The target was the toxin HigB-1, with this sequence: MIKTFSDKSTKEFWDTGKSQRMPPANLRKASKKKLAMLNSATRLEDLRIPRGNRLEELHHDRRGQHSIAINDQFRVCFVWRDGDAYDVEITDYH

The starting design was an 83-residue minibinder: SLEEDLAEMRKLKEFMIELIRNRDLEGLKETLDELADVYRNSADVDEAFDELVGIFGALLKEADKLGRDDAVEAVREKMEEVL

Here is the predicted structure of the unmutated complex.
């Protein structure tokens, strides 16, 4: 389950379906679908499906985080701990 | 209607949980196909998608709890097909 968010925009979008800047309006449906997948996952490996998620462990300044793709430019980043997602954030990963 | 579609998906979920418990892998695969058909023909794809991912999550949790690796793989295969 999603337990926490690292930014207010992602939390507002998850709670309301509305966004001002993040996610962009044309990506709201795709972003909601990826967040729904993240919220429903019980194991990290479940997020490898579908393959278009491109589940990735992040490095450097995001060490300890993972991401799944919304598209080629935007990703959902999160910390996975004990079957739950923390510090969830939609970000431009260009 | 959307309410009827969601109710049917929830019935299929409960039935598949019983199929997992009863080690009926072929029944599970057949019912996963039925679930996919209800989803594809739903009145509101966005709301049906939320229900669908929740159902897959519940099936994976039950199959993993019971050590049913064959059921886990069947559910994952359907997820790759429809998600």
């Amino acid at each position: 389950m999603i337990k926490t968010f690292s930014d207010k925009s992602t939390k507002e979008f998850w709670d309301t379906g509305k966004s001002q800047r993040m996610p962009p309006a044309n990506l709201r449906k795709a972003s909601k679908k990826k967040l729904a997948m993240l919220n429903s996952a019980t194991r990290l490996e479940d997020l490898r499906i579908p393959r278009g998620n491109r589940l990735e462990e992040l490095h450097h300044d995001r060490r300890g985080q993972h991401s799944i793709a919304i598209n080629d430019q935007f990703r959902v980043c999160f910390v996975w701990r004990d079957g739950d997602a923390y510090d969830v954030e939609i970000t431009d990963y260009h | 209607s959307l309410e009827e579609d969601l109710a049917e998906m929830r019935k299929l979920k409960e039935f598949m949980i019983e199929l997992i418990r009863n080690r009926d892998l072929e029944g599970l695969k057949e019912t996963l196909d039925e679930l996919a058909d209800v989803y594809r023909n739903s009145a509101d794809v966005d709301e049906a998608f939320d229900e669908l991912v929740g159902i897959f999550g519940a099936l994976l949790k039950e199959a993993d709890k019971l050590g049913r690796d064959d059921a886990v793989e069947a559910v994952r295969e359907k997820m790759e097909e429809v998600l």

Every structure and outcome described here was computed by prediction, and none was measured in a binding experiment.

## Candidate 1: position 64

Mutating Asp64 to Tyr, in the binder's third helix, greatly improved predicted binding. The aspartate had formed a salt bridge with target Arg43. Tyrosine still lay against that arginine, but also packed against target Thr42 and Asp46 and hydrogen-bonded to the latter. A broad ring with a polar tip probably suited this patch better than a short acid. Elsewhere, the backbone of binder Gly57 gained a hydrogen bond to target Thr42, and binder Arg76 no longer sat near the like charge of target Arg43. This candidate became the template, the best design so far, on which subsequent mutations were made.

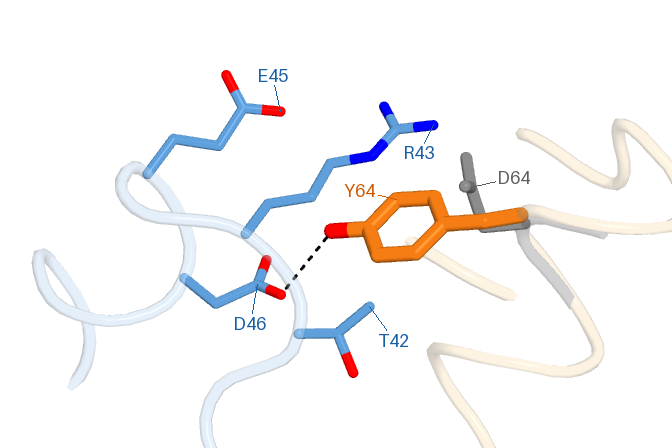
Binder Asp64 to Tyr, with the old side chain in gray, the new one in orange and target Thr42, Arg43, Glu45 and Asp46 in blue. Each close-up shows one of several predicted models, with close polar atoms joined by dashes; only those that persist from model to model count as bonds in the text.

## Candidate 2: position 50

With Asp50 to Tyr, also in helix 3, predicted affinity increased. A salt bridge to target Lys32 gave way to packing against target Lys32, Lys33 and Ala36. Lysines have long hydrocarbon stems, and covering them with a ring may have been worth more than pairing one charge. Binder Val53 shifted from target Ala36 and Ser40 to Met37, and the backbone hydrogen bond of binder Gly57 disappeared. Tyr50 joined Tyr64 in the template.

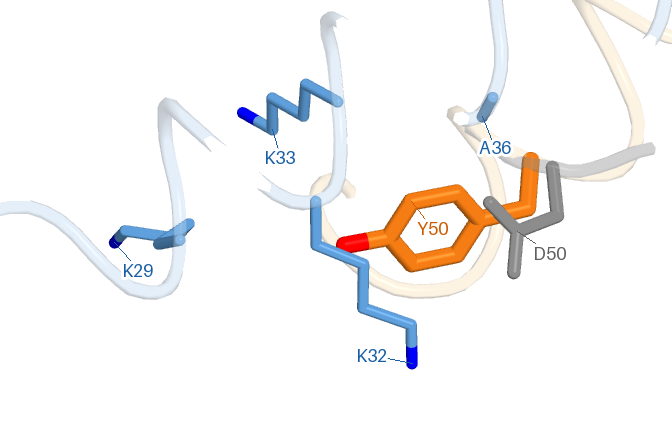
Binder Asp50 to Tyr, beside target Lys29, Lys32, Lys33 and Ala36.

## Candidate 3: positions 14 and 76

The combination of Glu14 to Arg in helix 1 and Arg76 to Tyr in helix 4 ranked far worse than the template. Neither residue at position 14 made lasting contact with the target. Tyr76 replaced a salt bridge to target Asp46 with a hydrogen bond and packing, and stayed against target Ile49. Meanwhile, binder Leu60 and Tyr64 stopped packing against target Asp46, and Tyr64 also left target Thr42. This candidate alone could not show which mutation was responsible.

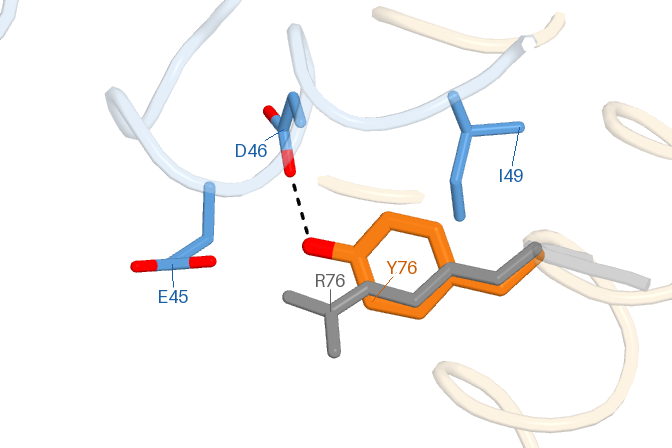
Binder Arg76 to Tyr, with target Glu45, Asp46 and Ile49.

## Candidate 4: position 76

Made alone, Arg76 to Tyr sharply reduced predicted binding. The arginine had paired with target Asp46 and rested against target Ile49, but the mutant binder could not be placed reliably, so its contacts were unknown. In this template, the mutation was strongly deleterious in the prediction even without a change at position 14.

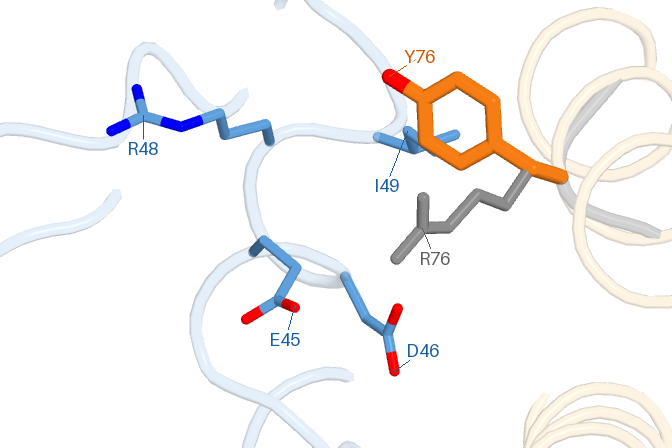
Binder Arg76 to Tyr, overlaid on the template's pose, with target Glu45, Asp46, Arg48 and Ile49.

## Candidate 5: positions 46 and 53

Two mutations in the binder's helix 3, Asp46 to Trp and Val53 to Lys, were together predicted to be highly deleterious. Binder Asp46 had formed salt bridges with target Lys29 and Lys33, and Val53 had touched target Met37. No dependable arrangement of the new complex emerged. Removing an acid and adding a base near several target lysines may have been electrostatically unfavorable, although neither mutation was examined alone.

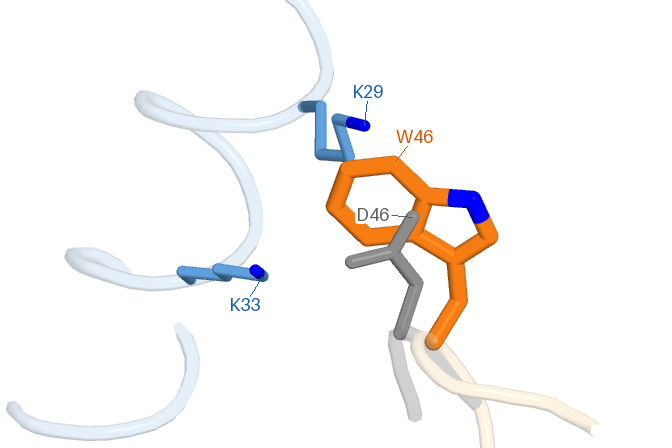
Binder Asp46 to Trp, superimposed on the template's pose, near target Lys29 and Lys33.

## Candidate 6: positions 57 and 64

When Gly57 to Tyr accompanied Tyr64 to Gln, predicted affinity decreased steeply. The glycine, in helix 3, had only grazed target Ser40 and Thr42, whereas Tyr57 reached target Met37, Ser40, Ala41 and Asp46. Gln64 hydrogen-bonded to target Arg43 and Asp46 but packed against Arg43 alone. Binder Tyr50 also lost target Lys33, while binder Leu83 gained target Met37. The added contacts did not rescue the pair, and the cost could have come from bulk at 57, the missing ring at 64, or both.

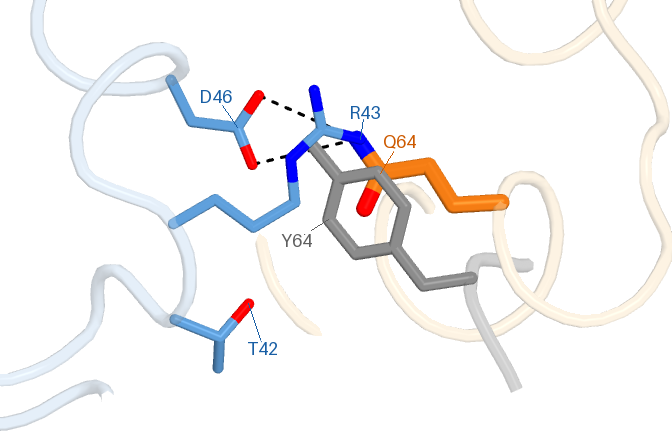
Binder Tyr64 to Gln, with target Thr42, Arg43 and Asp46.

## Candidate 7: position 15

Phe15 to Glu, in helix 1, left predicted binding essentially unchanged. Neither the aromatic ring nor the acid engaged the target in a sustained way, consistent with a position outside the interface. The template kept Phe15.

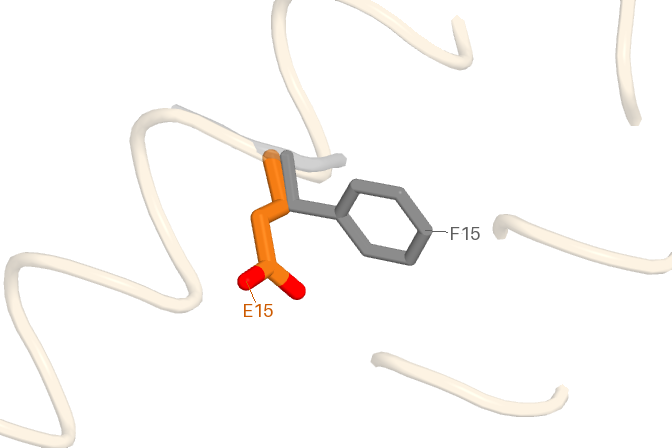
Binder Phe15 to Glu, with no target residue near enough to be drawn.

## Candidate 8: position 76

Arg76 to Lys was predicted to be about neutral. Lysine preserved both the salt bridge to target Asp46 and the contact with target Ile49, which suggested that either long, basic side chain could serve. Small rearrangements elsewhere, including the loss of binder Glu80's contacts with target Pro50 and the Arg51 backbone, had no evident net effect. The mutation was not carried forward.

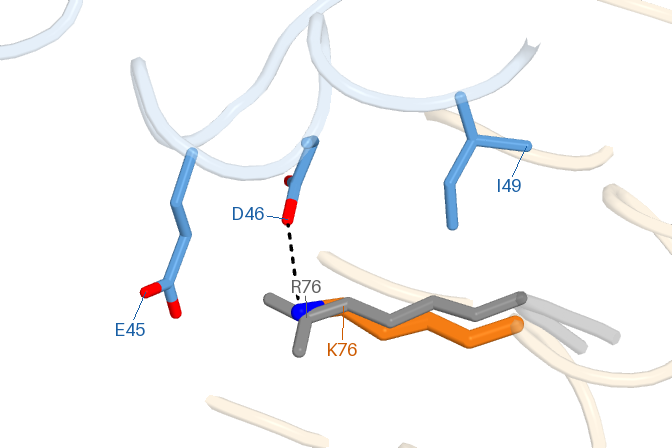
Binder Arg76 to Lys, beside target Glu45, Asp46 and Ile49.

## Candidate 9: position 64

The candidate bearing Tyr64 to Leu ranked far worse. Leucine touched only target Arg43, giving up the packing against target Thr42 and Asp46 as well as the hydrogen bond to that aspartate. Hydrophobic character alone was apparently no substitute for the reach and hydroxyl group of tyrosine.

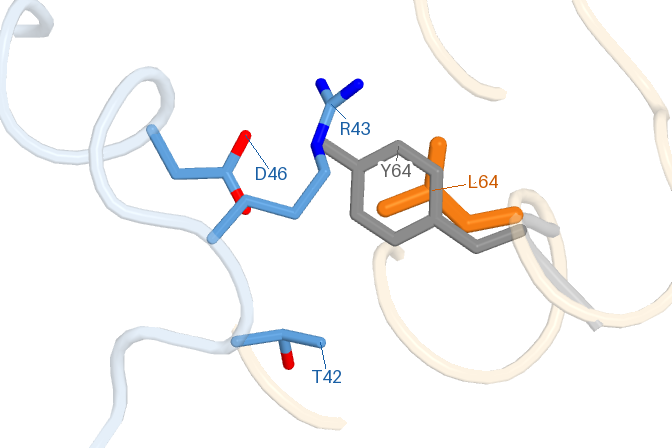
Binder Tyr64 to Leu, facing target Thr42, Arg43 and Asp46.

## Candidate 10: position 64

Predicted affinity decreased with Tyr64 to Arg. The new side chain formed a salt bridge with target Asp46, but in packing against target Arg43 it brought two positive charges together. It missed target Thr42, and binder Leu60 lost its contact with target Asp46. Keeping a polar link to that aspartate may explain why arginine cost less than leucine.

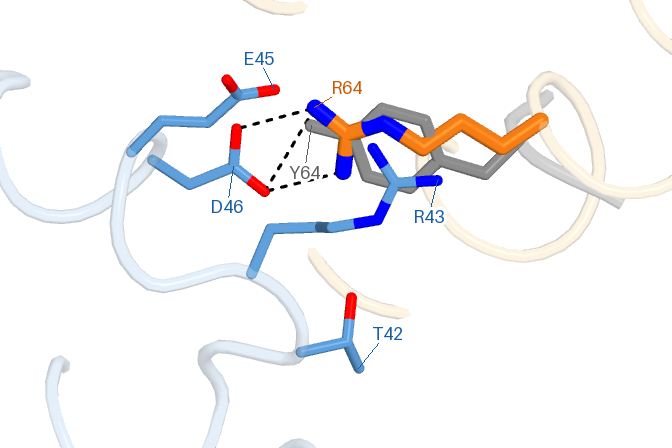
Binder Tyr64 to Arg, among target Thr42, Arg43, Glu45 and Asp46.

## Candidate 11: position 60

Leu60 to Pro, within helix 3, greatly reduced predicted binding. Leucine had rested against target Asp46, whereas proline held no persistent contact with the target. Proline also lacks the backbone amide hydrogen used in helical hydrogen bonding, so it may have disturbed the helix that carried much of the interface.

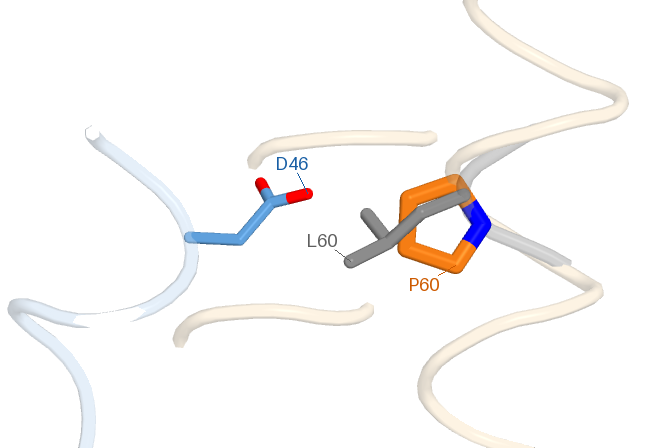
Binder Leu60 to Pro, with target Asp46.

## Candidate 12: positions 50 and 61

Tyr50 to Phe together with Lys61 to Arg ranked about level with the template. Phenylalanine covered target Lys32, Lys33 and Ala36 as tyrosine had, suggesting that the ring mattered more here than the hydroxyl. Further along helix 3, Arg61 settled against target Thr42, which the lysine had only brushed. Neither mutation was retained.

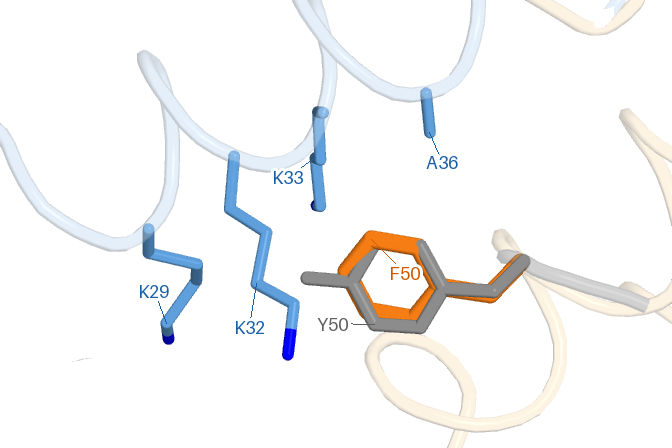
Binder Tyr50 to Phe, alongside target Lys29, Lys32, Lys33 and Ala36.

## Candidate 13: position 83

At the binder's C terminus, Leu83 to Gly was predicted to be deleterious. Leucine had packed against target Pro50, which glycine, having no side chain, scarcely reached. This nonpolar contact seemed to contribute even from a loop at the very end of the chain.

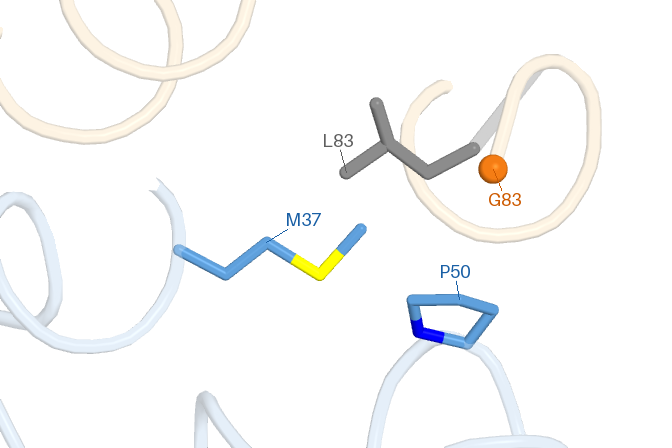
Binder Leu83 to Gly, near target Met37 and Pro50.

## Candidate 14: positions 49 and 60

Pairing Phe49 to Met with Leu60 to Val, both in helix 3, reduced predicted binding. Phe49 had spanned target Lys33 and Met37, but methionine kept only the lysine, and the shorter Val60 hardly met target Asp46. Binder Asp46 also lost its salt bridge to target Lys33, while binder Leu83 picked up contacts with target Lys33 and Met37. Both mutations kept hydrophobic character but thinned the local packing, so either could have contributed.

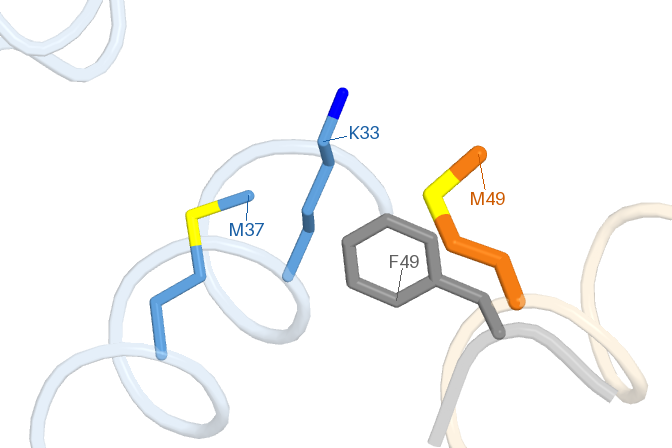
Binder Phe49 to Met, with target Lys33 and Met37.

## Candidate 15: position 79

Met79 to Val, in helix 4, ranked worse. Both side chains touched target Ile49, so the direct contacts did not explain the result. Binder Leu60 lost target Asp46 and binder Leu83 gained target Met37, hinting that the short, branched valine altered how neighboring residues fitted.

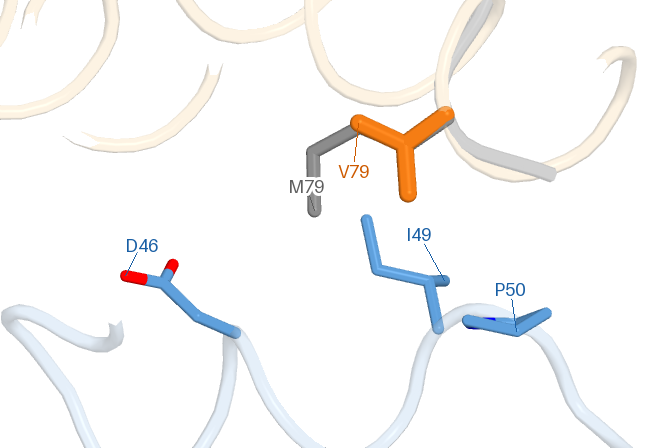
Binder Met79 to Val, beside target Asp46, Ile49 and Pro50.

## Candidate 16: positions 15 and 76

When Phe15 to Glu was combined with Arg76 to Tyr, predicted binding improved. Position 15 remained out of steady contact with the target. Tyr76 exchanged the salt bridge to target Asp46 for a hydrogen bond and packing, and maintained the contact with target Ile49. It had done the same in candidate 3, but here binder Leu60 and Tyr64 kept their packing.

Separately, Phe15 to Glu had been predicted to be neutral and Arg76 to Tyr strongly deleterious. The benefit therefore belonged to the pair, and the contacts did not reveal how one influenced the other. Both mutations entered the template.

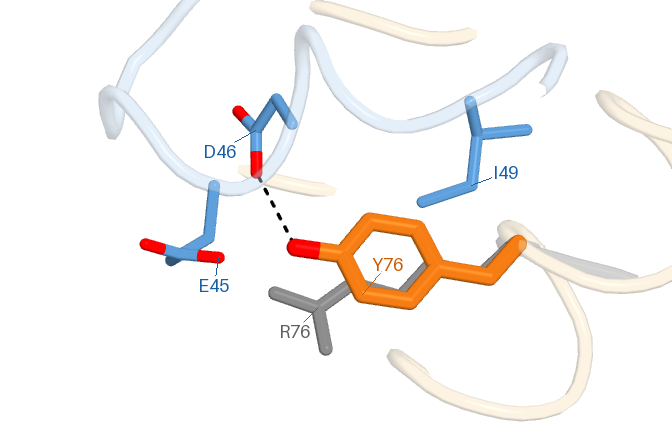
Binder Arg76 to Tyr, next to target Glu45, Asp46 and Ile49.

## Candidate 17: positions 60 and 80

Against the updated template, Leu60 to Asn with Glu80 to Ile caused a large decrease in predicted affinity. Glu80, in helix 4, had packed against target Pro50 and Arg51, holding the arginine through a salt bridge and a hydrogen bond to its backbone. Isoleucine could form neither bond. The binder shifted, bringing Ile80 to target Met37, while Asn60 left target Asp46 for Ser40 and the backbone of Asn39. Binder Asp46 also lost its salt bridge to target Lys33. The rearrangement could not be assigned to either mutation alone.

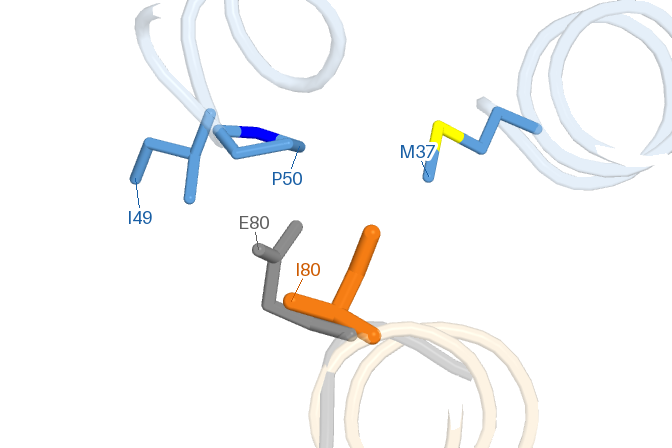
Binder Glu80 to Ile, with the template binder overlaid on the new pose, near target Met37, Ile49 and Pro50.

## Candidate 18: positions 64 and 80

Tyr64 to Lys combined with Glu80 to Trp ranked far worse. The binder's placement was too uncertain for new contacts to be assigned. The pair removed both the ring that had covered target Thr42, Arg43 and Asp46 and the acid that had held target Arg51, plausibly weakening two anchor points at once.

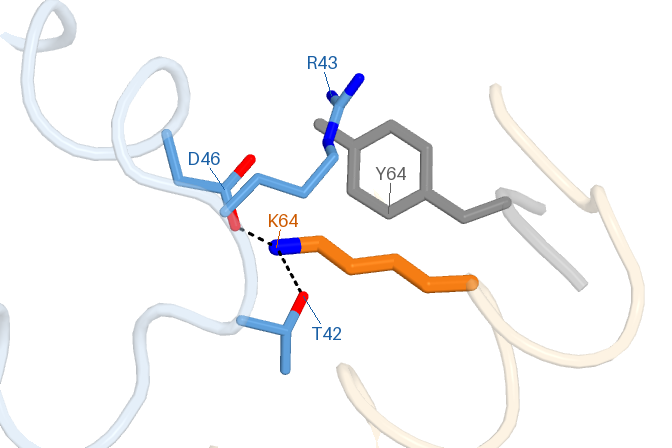
Binder Tyr64 to Lys, with target Thr42, Arg43 and Asp46.

## Candidate 19: position 49

Phe49 to Tyr was predicted to be strongly deleterious. Phenylalanine had lain against target Lys33 and Met37, and with tyrosine the prediction no longer settled on a reliable complex. The added hydroxyl may have lacked room or a hydrogen-bonding partner at a largely nonpolar contact, though this could not be confirmed.

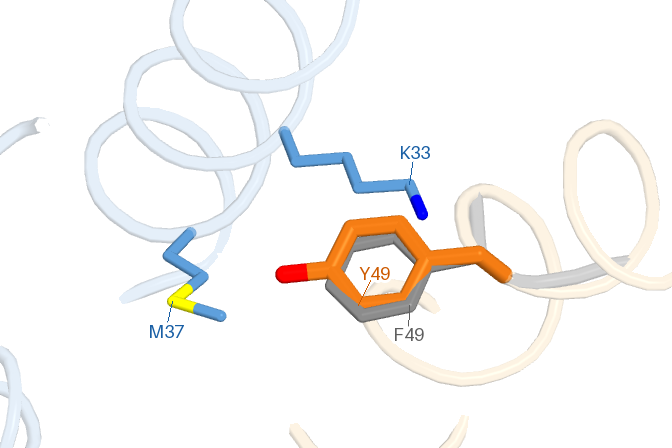
Binder Phe49 to Tyr, laid over the template's pose, beside target Lys33 and Met37.

## The resulting design

Candidate 16 was the best design overall and ranked far better than the start, with a confidently predicted interface. It carried Phe15 to Glu, Asp50 to Tyr, Asp64 to Tyr and Arg76 to Tyr.

Its sequence was: SLEEDLAEMRKLKEEMIELIRNRDLEGLKETLDELADVYRNSADVDEAFYELVGIFGALLKEAYKLGRDDAVEAVYEKMEEVL

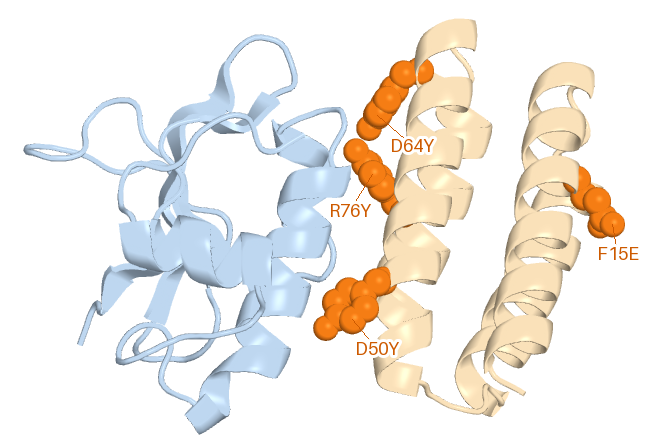
The whole final complex, with the target in pale blue, the binder in pale orange and side chains that differ from the start as orange spheres.

## What the predictions favored

Against the target helix bearing Lys29, Lys32, Lys33, Ala36 and Met37, the predictions favored an acid at binder position 46, phenylalanine at 49, an aromatic ring at 50 and a small hydrophobic residue at 53. The evidence for 46 and 53 came only from a paired change. A ring hydroxyl appeared optional at 50 but was strongly disfavored at 49.

Around target Thr42, Arg43 and Asp46, they favored leucine at binder position 60 and especially tyrosine at 64, which combined broad packing with a hydrogen bond. Binder position 76 engaged the same aspartate about equally well as arginine or lysine, and tyrosine ranked better there only alongside Glu15. Along the target loop of Ile49, Pro50 and Arg51, the preferred binder residues were a long nonpolar methionine at 79, a leucine at 83 and, judging from paired changes, an acid at 80.

The changes to avoid, according to the predictions, were proline at binder position 60, loss of the tyrosine at 64, and smaller side chains at 79 or 83. Combinations that replaced the binder's acid at 46 or 80 with a bulky hydrophobic residue were also strongly disfavored.